A methionine in a loop of the formylmethanofuran dehydrogenase subunit E domain-containing protein from Methanosarcinaceae marks the site examined here. On one side of it, helices supply a tryptophan and further methionines; on the other, the chain runs on into a more polar stretch. The binder is an antibody Fv, with residues numbered sequentially along VH and VL and not by an antibody scheme. All structures and outcomes reflect how a computational model sees the interface, and none comes from an experiment.

Target sequence: MVTEISLNTICGHTTKVIATKEGKNTRIHIDTTCEKLKKWGTDFDMEMKDLMGGSETVLAQKTDKAPLTPTCFVPTTVMNACWLENGMISKNLAREMGKMEIIFDKLE

Starting design: VH: QVQLVQSGAEVKKPGASVKVSCKAFGYTFTNYQIHWVRQAPGQGLEWVGWIDPKSGKTNYAQKFQGRVTMTRDTSISTAYMELSRLRSDDTAVYYCARFVGLTQSFDIWGQGTMVTVSS VL: DIQMTQSPSSVSASVGDRVTIACRASESIDSPVNWYQQRPGKAPQLLIYAIIFLQSGVPSRFSGSGSGTDFTLTINSLQPEDFATYYCQQYSNGVSTFGGGTKLEIK

Predicted starting complex, target first:
């Protein structure tokens, strides 16, 4: 079983996050054209404690070592993929909704 | 401040109907489904069904299909559950609960309404 | 419909003990399992959501874990206020299902 999430963002890069449950951990693979993400790291494990969020997660530690653009959605996308792969968000709900998005309602 | 407040206890005879209300405070009523859960004395929790206050759409547990009707009045942020053709094994505390779609959990519960069905 | 089977149905324990309550789904589920605490005469209260997350105000001695069909609630160092009935719950295909409950009693 696997969770795959593609990002459709205005940064112009192609990025797909792939999460696979491996025992107690979740393996993350990121397929991307973004060089910042390649330096950030595209292959790593998420432990259950990392899924709780906060400053001590593997995601926060990676960002400290190799910063991403602050508006980059990839750290959040990894978290969502892990939550889905671990049953913390309903996969049926995700299939039904199809996407999550930011909507620019008013820019003046 | 977020809370659900239910109507008071009811005593009914077999064959009658009961309508329980659940008024929401402190949040946008139409953003969350309201679920109904009952608990017979000394027993566990039993799911009855839900209503989506925005659309009015409902879904009922098969056991209650044909006997339960869930409605709402969005102008007063209130959900209702009506159970008809009551029998003694419908004696229970009836709870309403707010459903969080993302986690599919019940984060706010009403205080419960005791419905007693006796001859 | 998915059945949730809790074990044990009751447990007698002392203050300071570690207690583990199990919840098993009748088939593998892709949706969150949540836990509720119900004190005598009171409405249930959300304790843990999304398998592992504590609801606001819930002490850190509570924890959740699990995946697939097997889920657990653990209480470390029991306190007097923890003696209550605990329920697991899931939602799938428009239907919510509760476990049968586990009554935790003081020894």
């Amino acid at each position: 079983m696997v969770t795959e999430i593609s990002l459709n963002t205005i940064c112009g890069h192609t990025t797909k996050v792939i999460a696979t449950k491996e025992g107690k951990n979740t393996r993350i693979h990121i397929d991307t054209t973004c060089e910042k993400l390649k330096k950030w790291g595209t292959d790593f494990d998420m432990e259950m404690k990392d899924l709780m969020g906060g400053s001590e997660t593997v995601l926060a530690q990676k960002t400290d070592k190799a910063p991403l653009t602050p508006t980059c959605f990839v750290p959040t996308t990894v978290m969502n993929a892990c939550w889905l792969e671990n049953g913390m968000i309903s996969k049926n709900l995700a299939r039904e909704m199809g996407k999550m998005e930011i909507i620019f309602d008013k820019l003046e | 401040q977020v809370q659900l407040v239910q109507s008071g206890a009811e005593v009914k005879k077999p064959g009658a109907s009961v309508k329980v209300s659940c008024k929401a405070f402190g949040y946008t009523f139409t953003n969350y489904q309201i679920h109904w859960v009952r608990q017979a004395p000394g027993q566990g929790l039993e799911w009855v069904g839900w209503i989506d206050p925005k659309s009015g759409k409902t879904n009922y547990a098969q056991k209650f299909q044909g006997r339960v009707t869930m409605t709402r009045d969005t102008s007063i942020s209130t959900a209702y559950m009506e159970l008809s053709r009551l029998r003694s094994d419908d004696t229970a505390v009836y709870y309403c609960a707010r459903f969080v779609g993302l986690t599919q959990s019940f984060d706010i519960w009403g205080q419960g309404t005791m419905v007693t069905v006796s001859s | 419909d998915i059945q949730m089977t809790q074990s044990p149905s009751s447990v007698s324990a002392s203050v300071g003990d570690r207690v583990t309550i199990a919840c098993r789904a009748s088939e593998s589920i892709d949706s969150p399992v949540n836990w509720y605490q119900q004190r005598p005469g009171k409405a249930p209260q959300l304790l843990i959501y999304a398998i592992i997350f504590l609801q606001s105000g819930v002490p850190s001695r509570f924890s959740g874990s699990g995946s697939g069909t097997d889920f657990t609630l653990t209480i470390n160092s029991l306190q007097p206020e923890d003696f209550a009935t605990y329920y697991c719950q899931q939602y799938s295909n428009g239907v919510s299902t509760f476990g049968g409950g586990t009554k935790l009693e003081i020894k």

At the start, CDR-L2 covers the hydrophobic patch. VL A50, I51, I52 and F53 gather around the loop methionine, target M88, and between them also reach target M48, M52 and W83. In CDR-L1, VL D30, S31 and P32 follow the target loop from M88 to K91, while VH L102 in CDR-H3 rests against target I89. Each design is made from, and compared with, the best one so far, called the template.

## Design 1: VH Q104->N

With VH Q104->N in CDR-H3, the design ranks about level with the template, which stays in place. The glutamine only grazes target S90 and L93, and the shorter asparagine grazes S90 alone. Elsewhere, VH L102 gains a backbone hydrogen bond with target S90 while VL D30 loses one with target K91, and some VL packing is rearranged. These gains and losses may cancel.

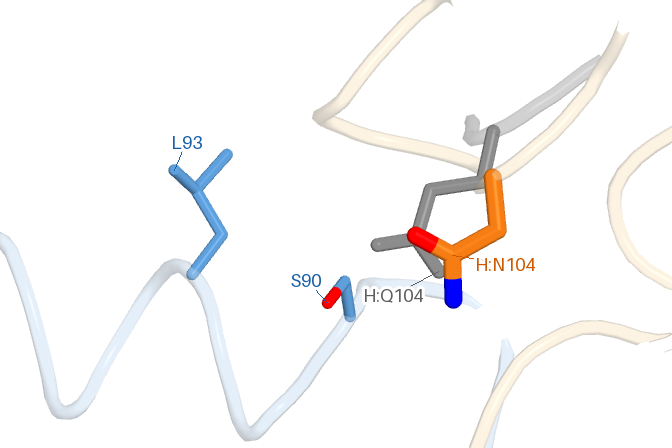
VH Q104->N beside target S90 and L93, with the old side chain in gray, the new one in orange and target residues in blue. These views use one predicted model apiece and draw its polar contacts as dashes; the text counts only contacts that most of the models share.

## Design 2: VL I52->M

VL I52->M in CDR-L2 leaves predicted affinity essentially unchanged and is not retained. Isoleucine lies against target M48, M52 and M88, whereas methionine keeps M48 and M88 but lets go of M52. A flexible nonpolar side chain seems to serve about as well here as a branched one.

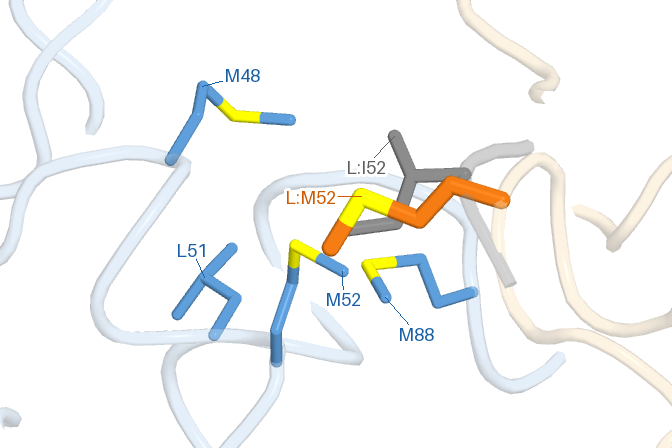
VL I52->M among target M48, L51, M52 and M88.

## Design 3: VH Q104->D

The calculation favors VH Q104->D, and this design becomes the template. Where glutamine made only glancing contact, aspartate sits against target S90 and hydrogen bonds to both S90 and N92. Around it, VH L102 gains a backbone hydrogen bond with target S90, VL Y91 gains one to target N92, and VL P32 reaches target G87. Packing of VL S31 on target S90 and of VL A50 on target W83 is lost.

Asparagine is nearly the same size and brings no benefit, so the carboxylate probably matters more than the shortening. It is a strong hydrogen bond acceptor, and its charge may suit a target segment that carries K91 and R95.

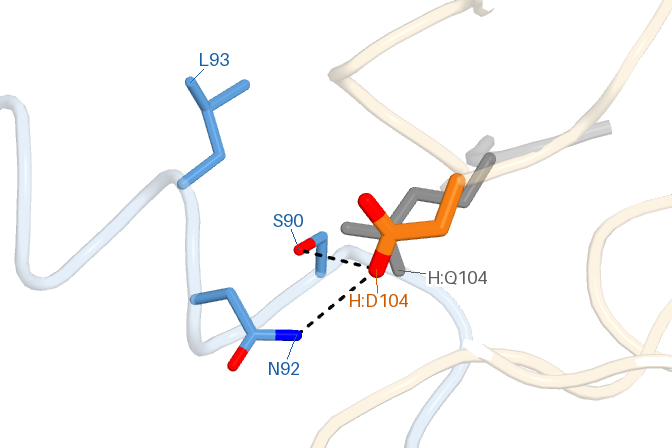
VH Q104->D with target S90, N92 and L93.

## Design 4: VL Y91->I

Predicted affinity falls with VL Y91->I in CDR-L3, so the tyrosine stays. Tyrosine lies against target N92 and makes a backbone hydrogen bond to it, while isoleucine scarcely reaches that residue. The bond from VH D104 to target N92 also disappears. The ring may help to seat N92 between the two antibody chains in a way that a shorter, branched side chain cannot.

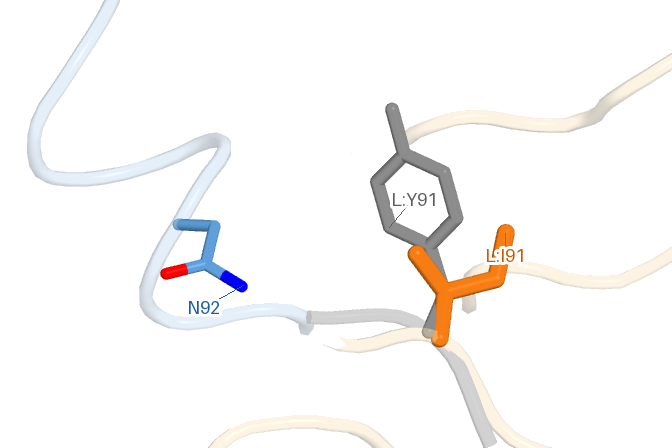
VL Y91->I next to target N92.

## Design 5: VL D30->W

VL D30->W in CDR-L1 is neither superior nor inferior by the score, and the template is kept. Both residues contact target K91 and share a main-chain hydrogen bond with it. Tryptophan gives up the aspartate's salt bridge to target R95 and instead spreads over N92 and R95, so added surface plausibly compensates for the lost charge pair.

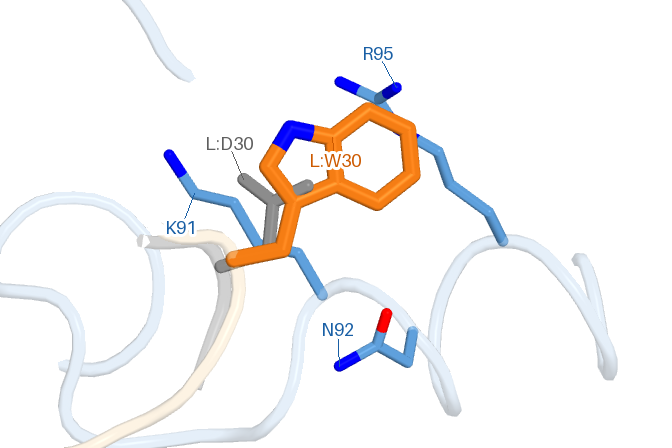
VL D30->W with target K91, N92 and R95.

## Design 6: VL F53->M

The design carrying VL F53->M in CDR-L2 ranks better and takes over as the template. Phenylalanine touches target M52, W83 and M88, whereas methionine keeps only M52 and W83. VL A50 regains its contact with target W83, although the hydrogen bonds from VH D104 and VL Y91 to target N92 are lost.

The contacts alone do not account for the gain. One possibility is that a pliable thioether side chain fits the patch more easily than a rigid ring and lets the neighboring alanine settle against the tryptophan.

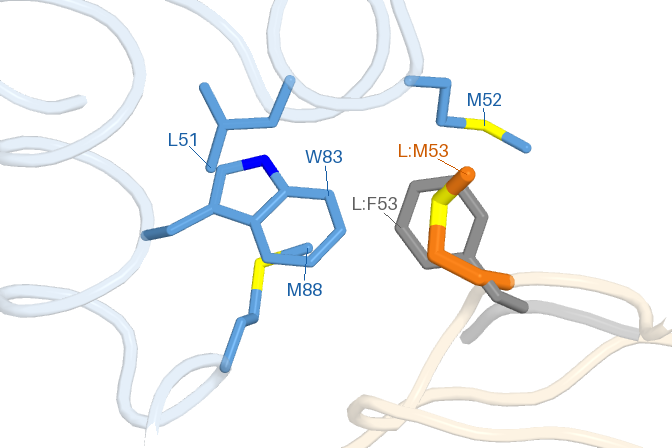
VL F53->M against target L51, M52, W83 and M88.

## Design 7: VH N31->R

The ranking hardly moves with VH N31->R in CDR-H1, and the mutation is dropped. Neither asparagine nor arginine makes a lasting contact with the target, which probably explains why extra length and a positive charge count for so little.

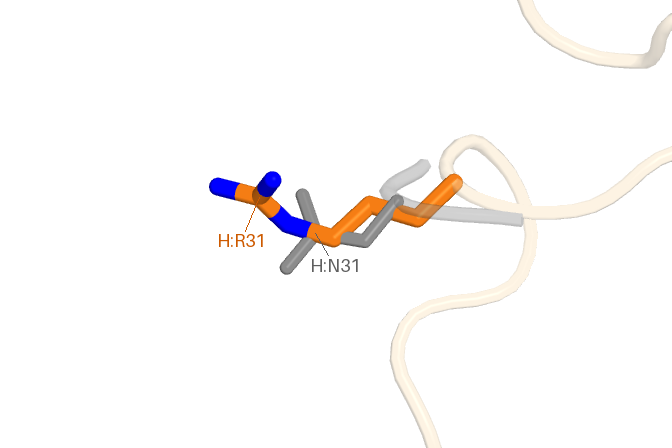
VH N31->R, with no target residue near enough to be drawn.

## Design 8: VL S92->T

VL S92->T in CDR-L3 ranks alongside the template and does not replace it. Serine and threonine both just brush target N92, so the added methyl group appears to find nothing useful at this edge of the interface.

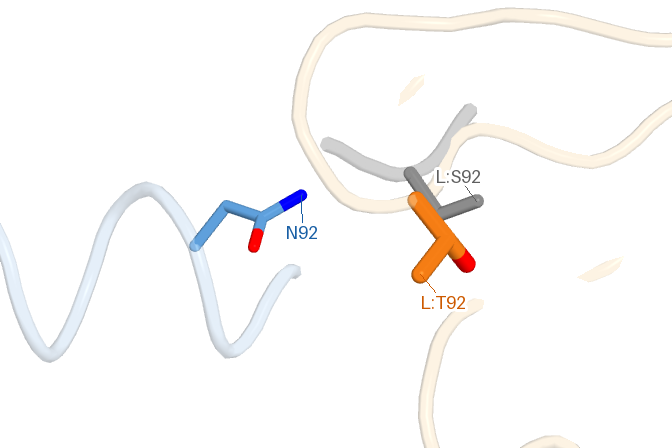
VL S92->T near target N92.

## Design 9: VH D104->Y

VH D104->Y is inferior by the score, and aspartate is retained. Tyrosine preserves the hydrogen bond to target S90 and even adds packing against it, so no lost contact explains the decline. Taken with the glutamine and asparagine variants, the result suggests that this position benefits from a compact, negatively charged group, and that a hydrogen bond alone is insufficient.

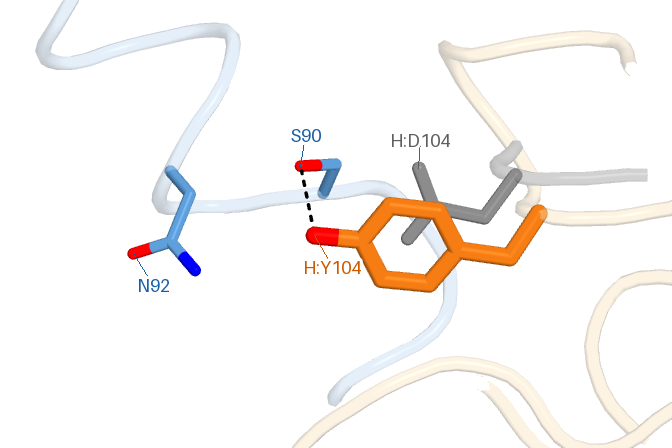
VH D104->Y beside target S90 and N92.

## Design 10: VL I52->L

Predicted affinity holds steady with VL I52->L, leaving the template as it is. Leucine stays on target M52 and M88 but no longer reaches M48. As with methionine at this position, giving up one of the target's helical methionines seems tolerable while M88 remains covered.

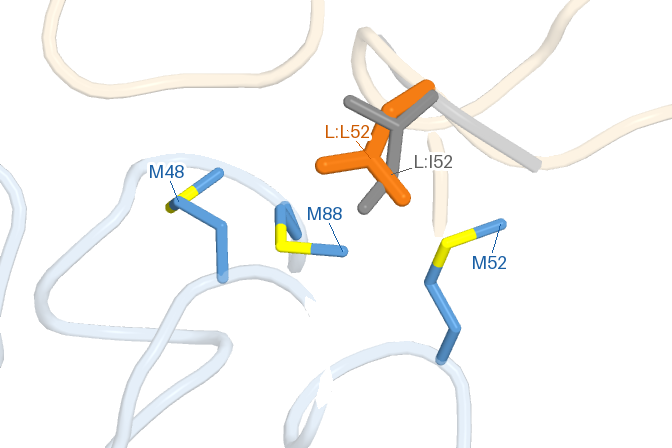
VL I52->L with target M48, M52 and M88.

## Design 11: VL M53->L

The calculation disfavors VL M53->L, which is set aside. Leucine meets the same target residues as methionine, M52 and W83, so the difference is not one of partners. It may be one of shape, since a forked side chain has less freedom to follow the surface of the tryptophan.

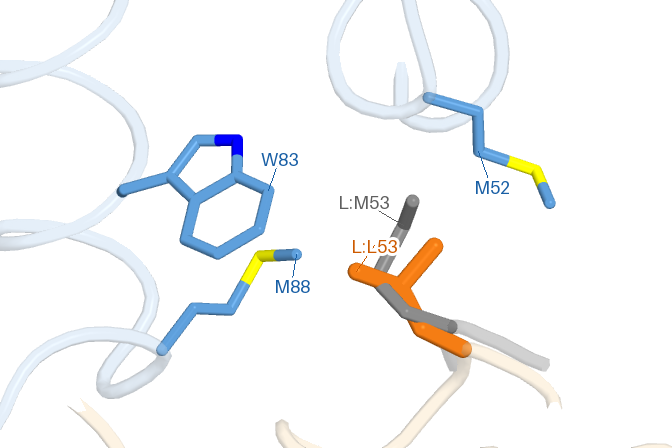
VL M53->L facing target M52, W83 and M88.

## Design 12: VL M53->V

With VL M53->V the design ranks worse, and methionine again remains. Valine holds on to target W83 but loses target M52, consistent with its shorter reach. Phenylalanine, leucine and valine are all hydrophobic and all trail methionine, which points to a preference for a long, unbranched side chain.

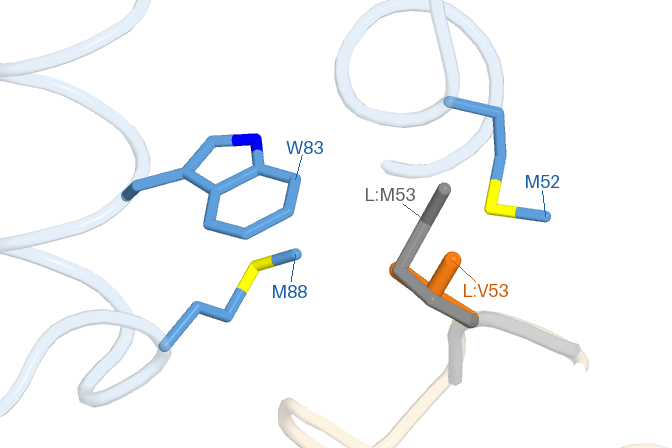
VL M53->V with target M52, W83 and M88.

## Design 13: VL I52->F

The calculation is indifferent to VL I52->F, and the template keeps its isoleucine. The ring contacts target M48, M52 and M88, just as isoleucine does. Nearby, VL M53 picks up target M88 while VL A50 loses target W83. VL position 52 thus accepts varied nonpolar shapes, perhaps because the methionines facing it can rearrange.

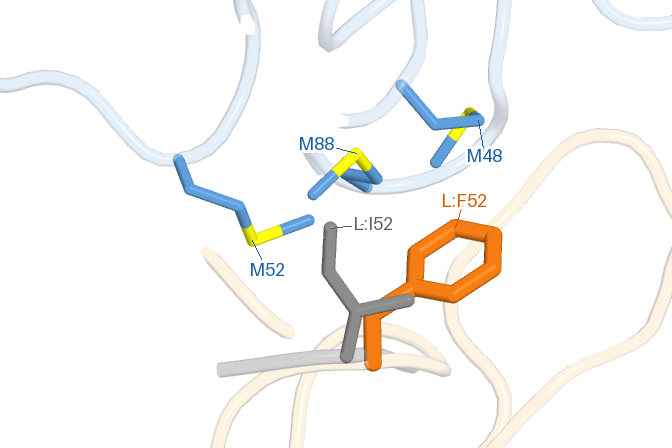
VL I52->F among target M48, M52 and M88.

## Design 14: VL S31->D

Predicted affinity rises with VL S31->D in CDR-L1, and the mutation joins the template. Serine only skims target G87 and I89, whereas aspartate hydrogen bonds to the backbone of target K91. VL D30 also gains a backbone hydrogen bond to K91, VH L102 reaches target L93, and VL M53 reaches target M88.

A carboxylate is well suited to accept a hydrogen bond from a main-chain amide. Anchoring the target loop in this way may draw the surrounding interface closer.

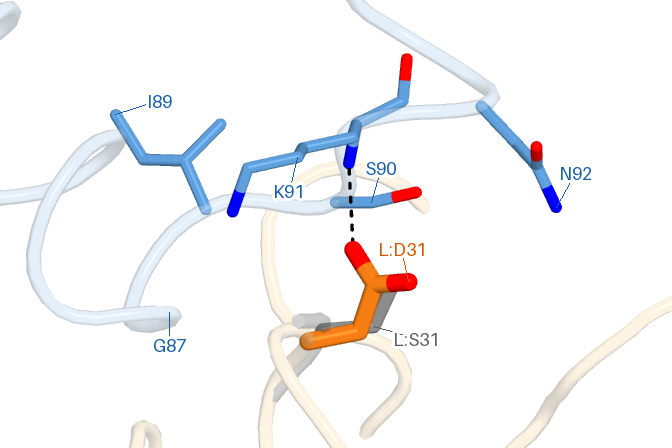
VL S31->D along target G87, I89, S90, K91 and N92.

## Design 15: VL A50->L

VL A50->L in CDR-L2 ranks far worse and is rejected. Alanine tucks its methyl group against target W83 and M88. With leucine, the calculation finds no reliable arrangement of the complex, so new contacts cannot be described. The likely cause is that the space is too tight for the larger side chain.

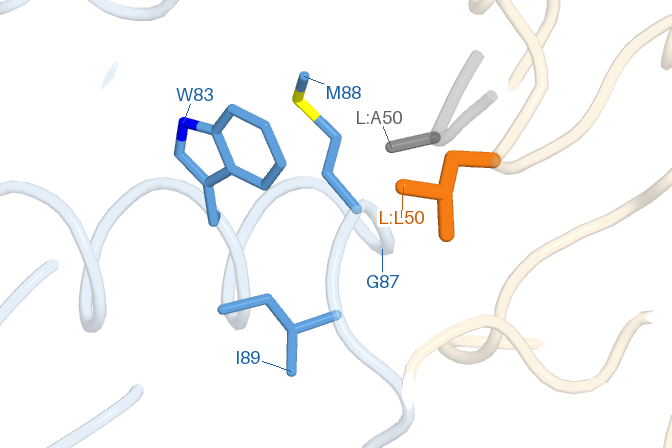
VL A50->L with target W83, G87, M88 and I89.

## What the predictions favor

The best design overall is design 14, which combines VH Q104->D with VL S31->D/F53->M. It ranks far better than the start, although its interface is predicted with only moderate confidence.

Final design: VH: QVQLVQSGAEVKKPGASVKVSCKAFGYTFTNYQIHWVRQAPGQGLEWVGWIDPKSGKTNYAQKFQGRVTMTRDTSISTAYMELSRLRSDDTAVYYCARFVGLTDSFDIWGQGTMVTVSS VL: DIQMTQSPSSVSASVGDRVTIACRASESIDDPVNWYQQRPGKAPQLLIYAIIMLQSGVPSRFSGSGSGTDFTLTINSLQPEDFATYYCQQYSNGVSTFGGGTKLEIK

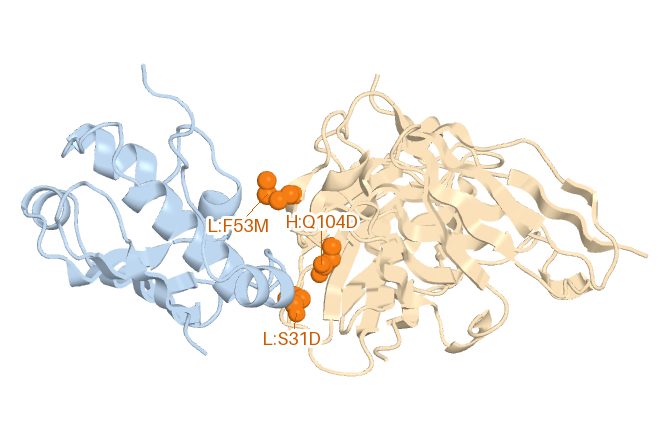
The whole final complex, with the target in pale blue, the binder in pale orange and the side chains that differ from the start as orange spheres.

Over the target's hydrophobic patch of M48, M52, W83 and M88, the predictions favor a nonpolar CDR-L2 of a particular shape. VL position 50 does best with the small alanine, and VL position 53 with the long, flexible methionine. VL position 52 is more permissive, with isoleucine, leucine, methionine and phenylalanine ranking alike.

Along the target stretch from G87 to L93, VL P32 and VH L102 supply packing, though neither is varied here. The calculation favors short acidic side chains beside them: aspartate at VL 31 for the backbone of target K91, and at VH 104 near target S90. The latter's hydrogen bonds appear in earlier templates but are not among the final design's steady contacts. Near target N92, tyrosine is preferred to isoleucine at VL 91.

The predictions argue most strongly against added bulk at VL 50, and also against a ring or branched side chain at VL 53 and tyrosine at VH 104. The mutations tried at VH 31, VL 30 and VL 92 make little difference to predicted affinity.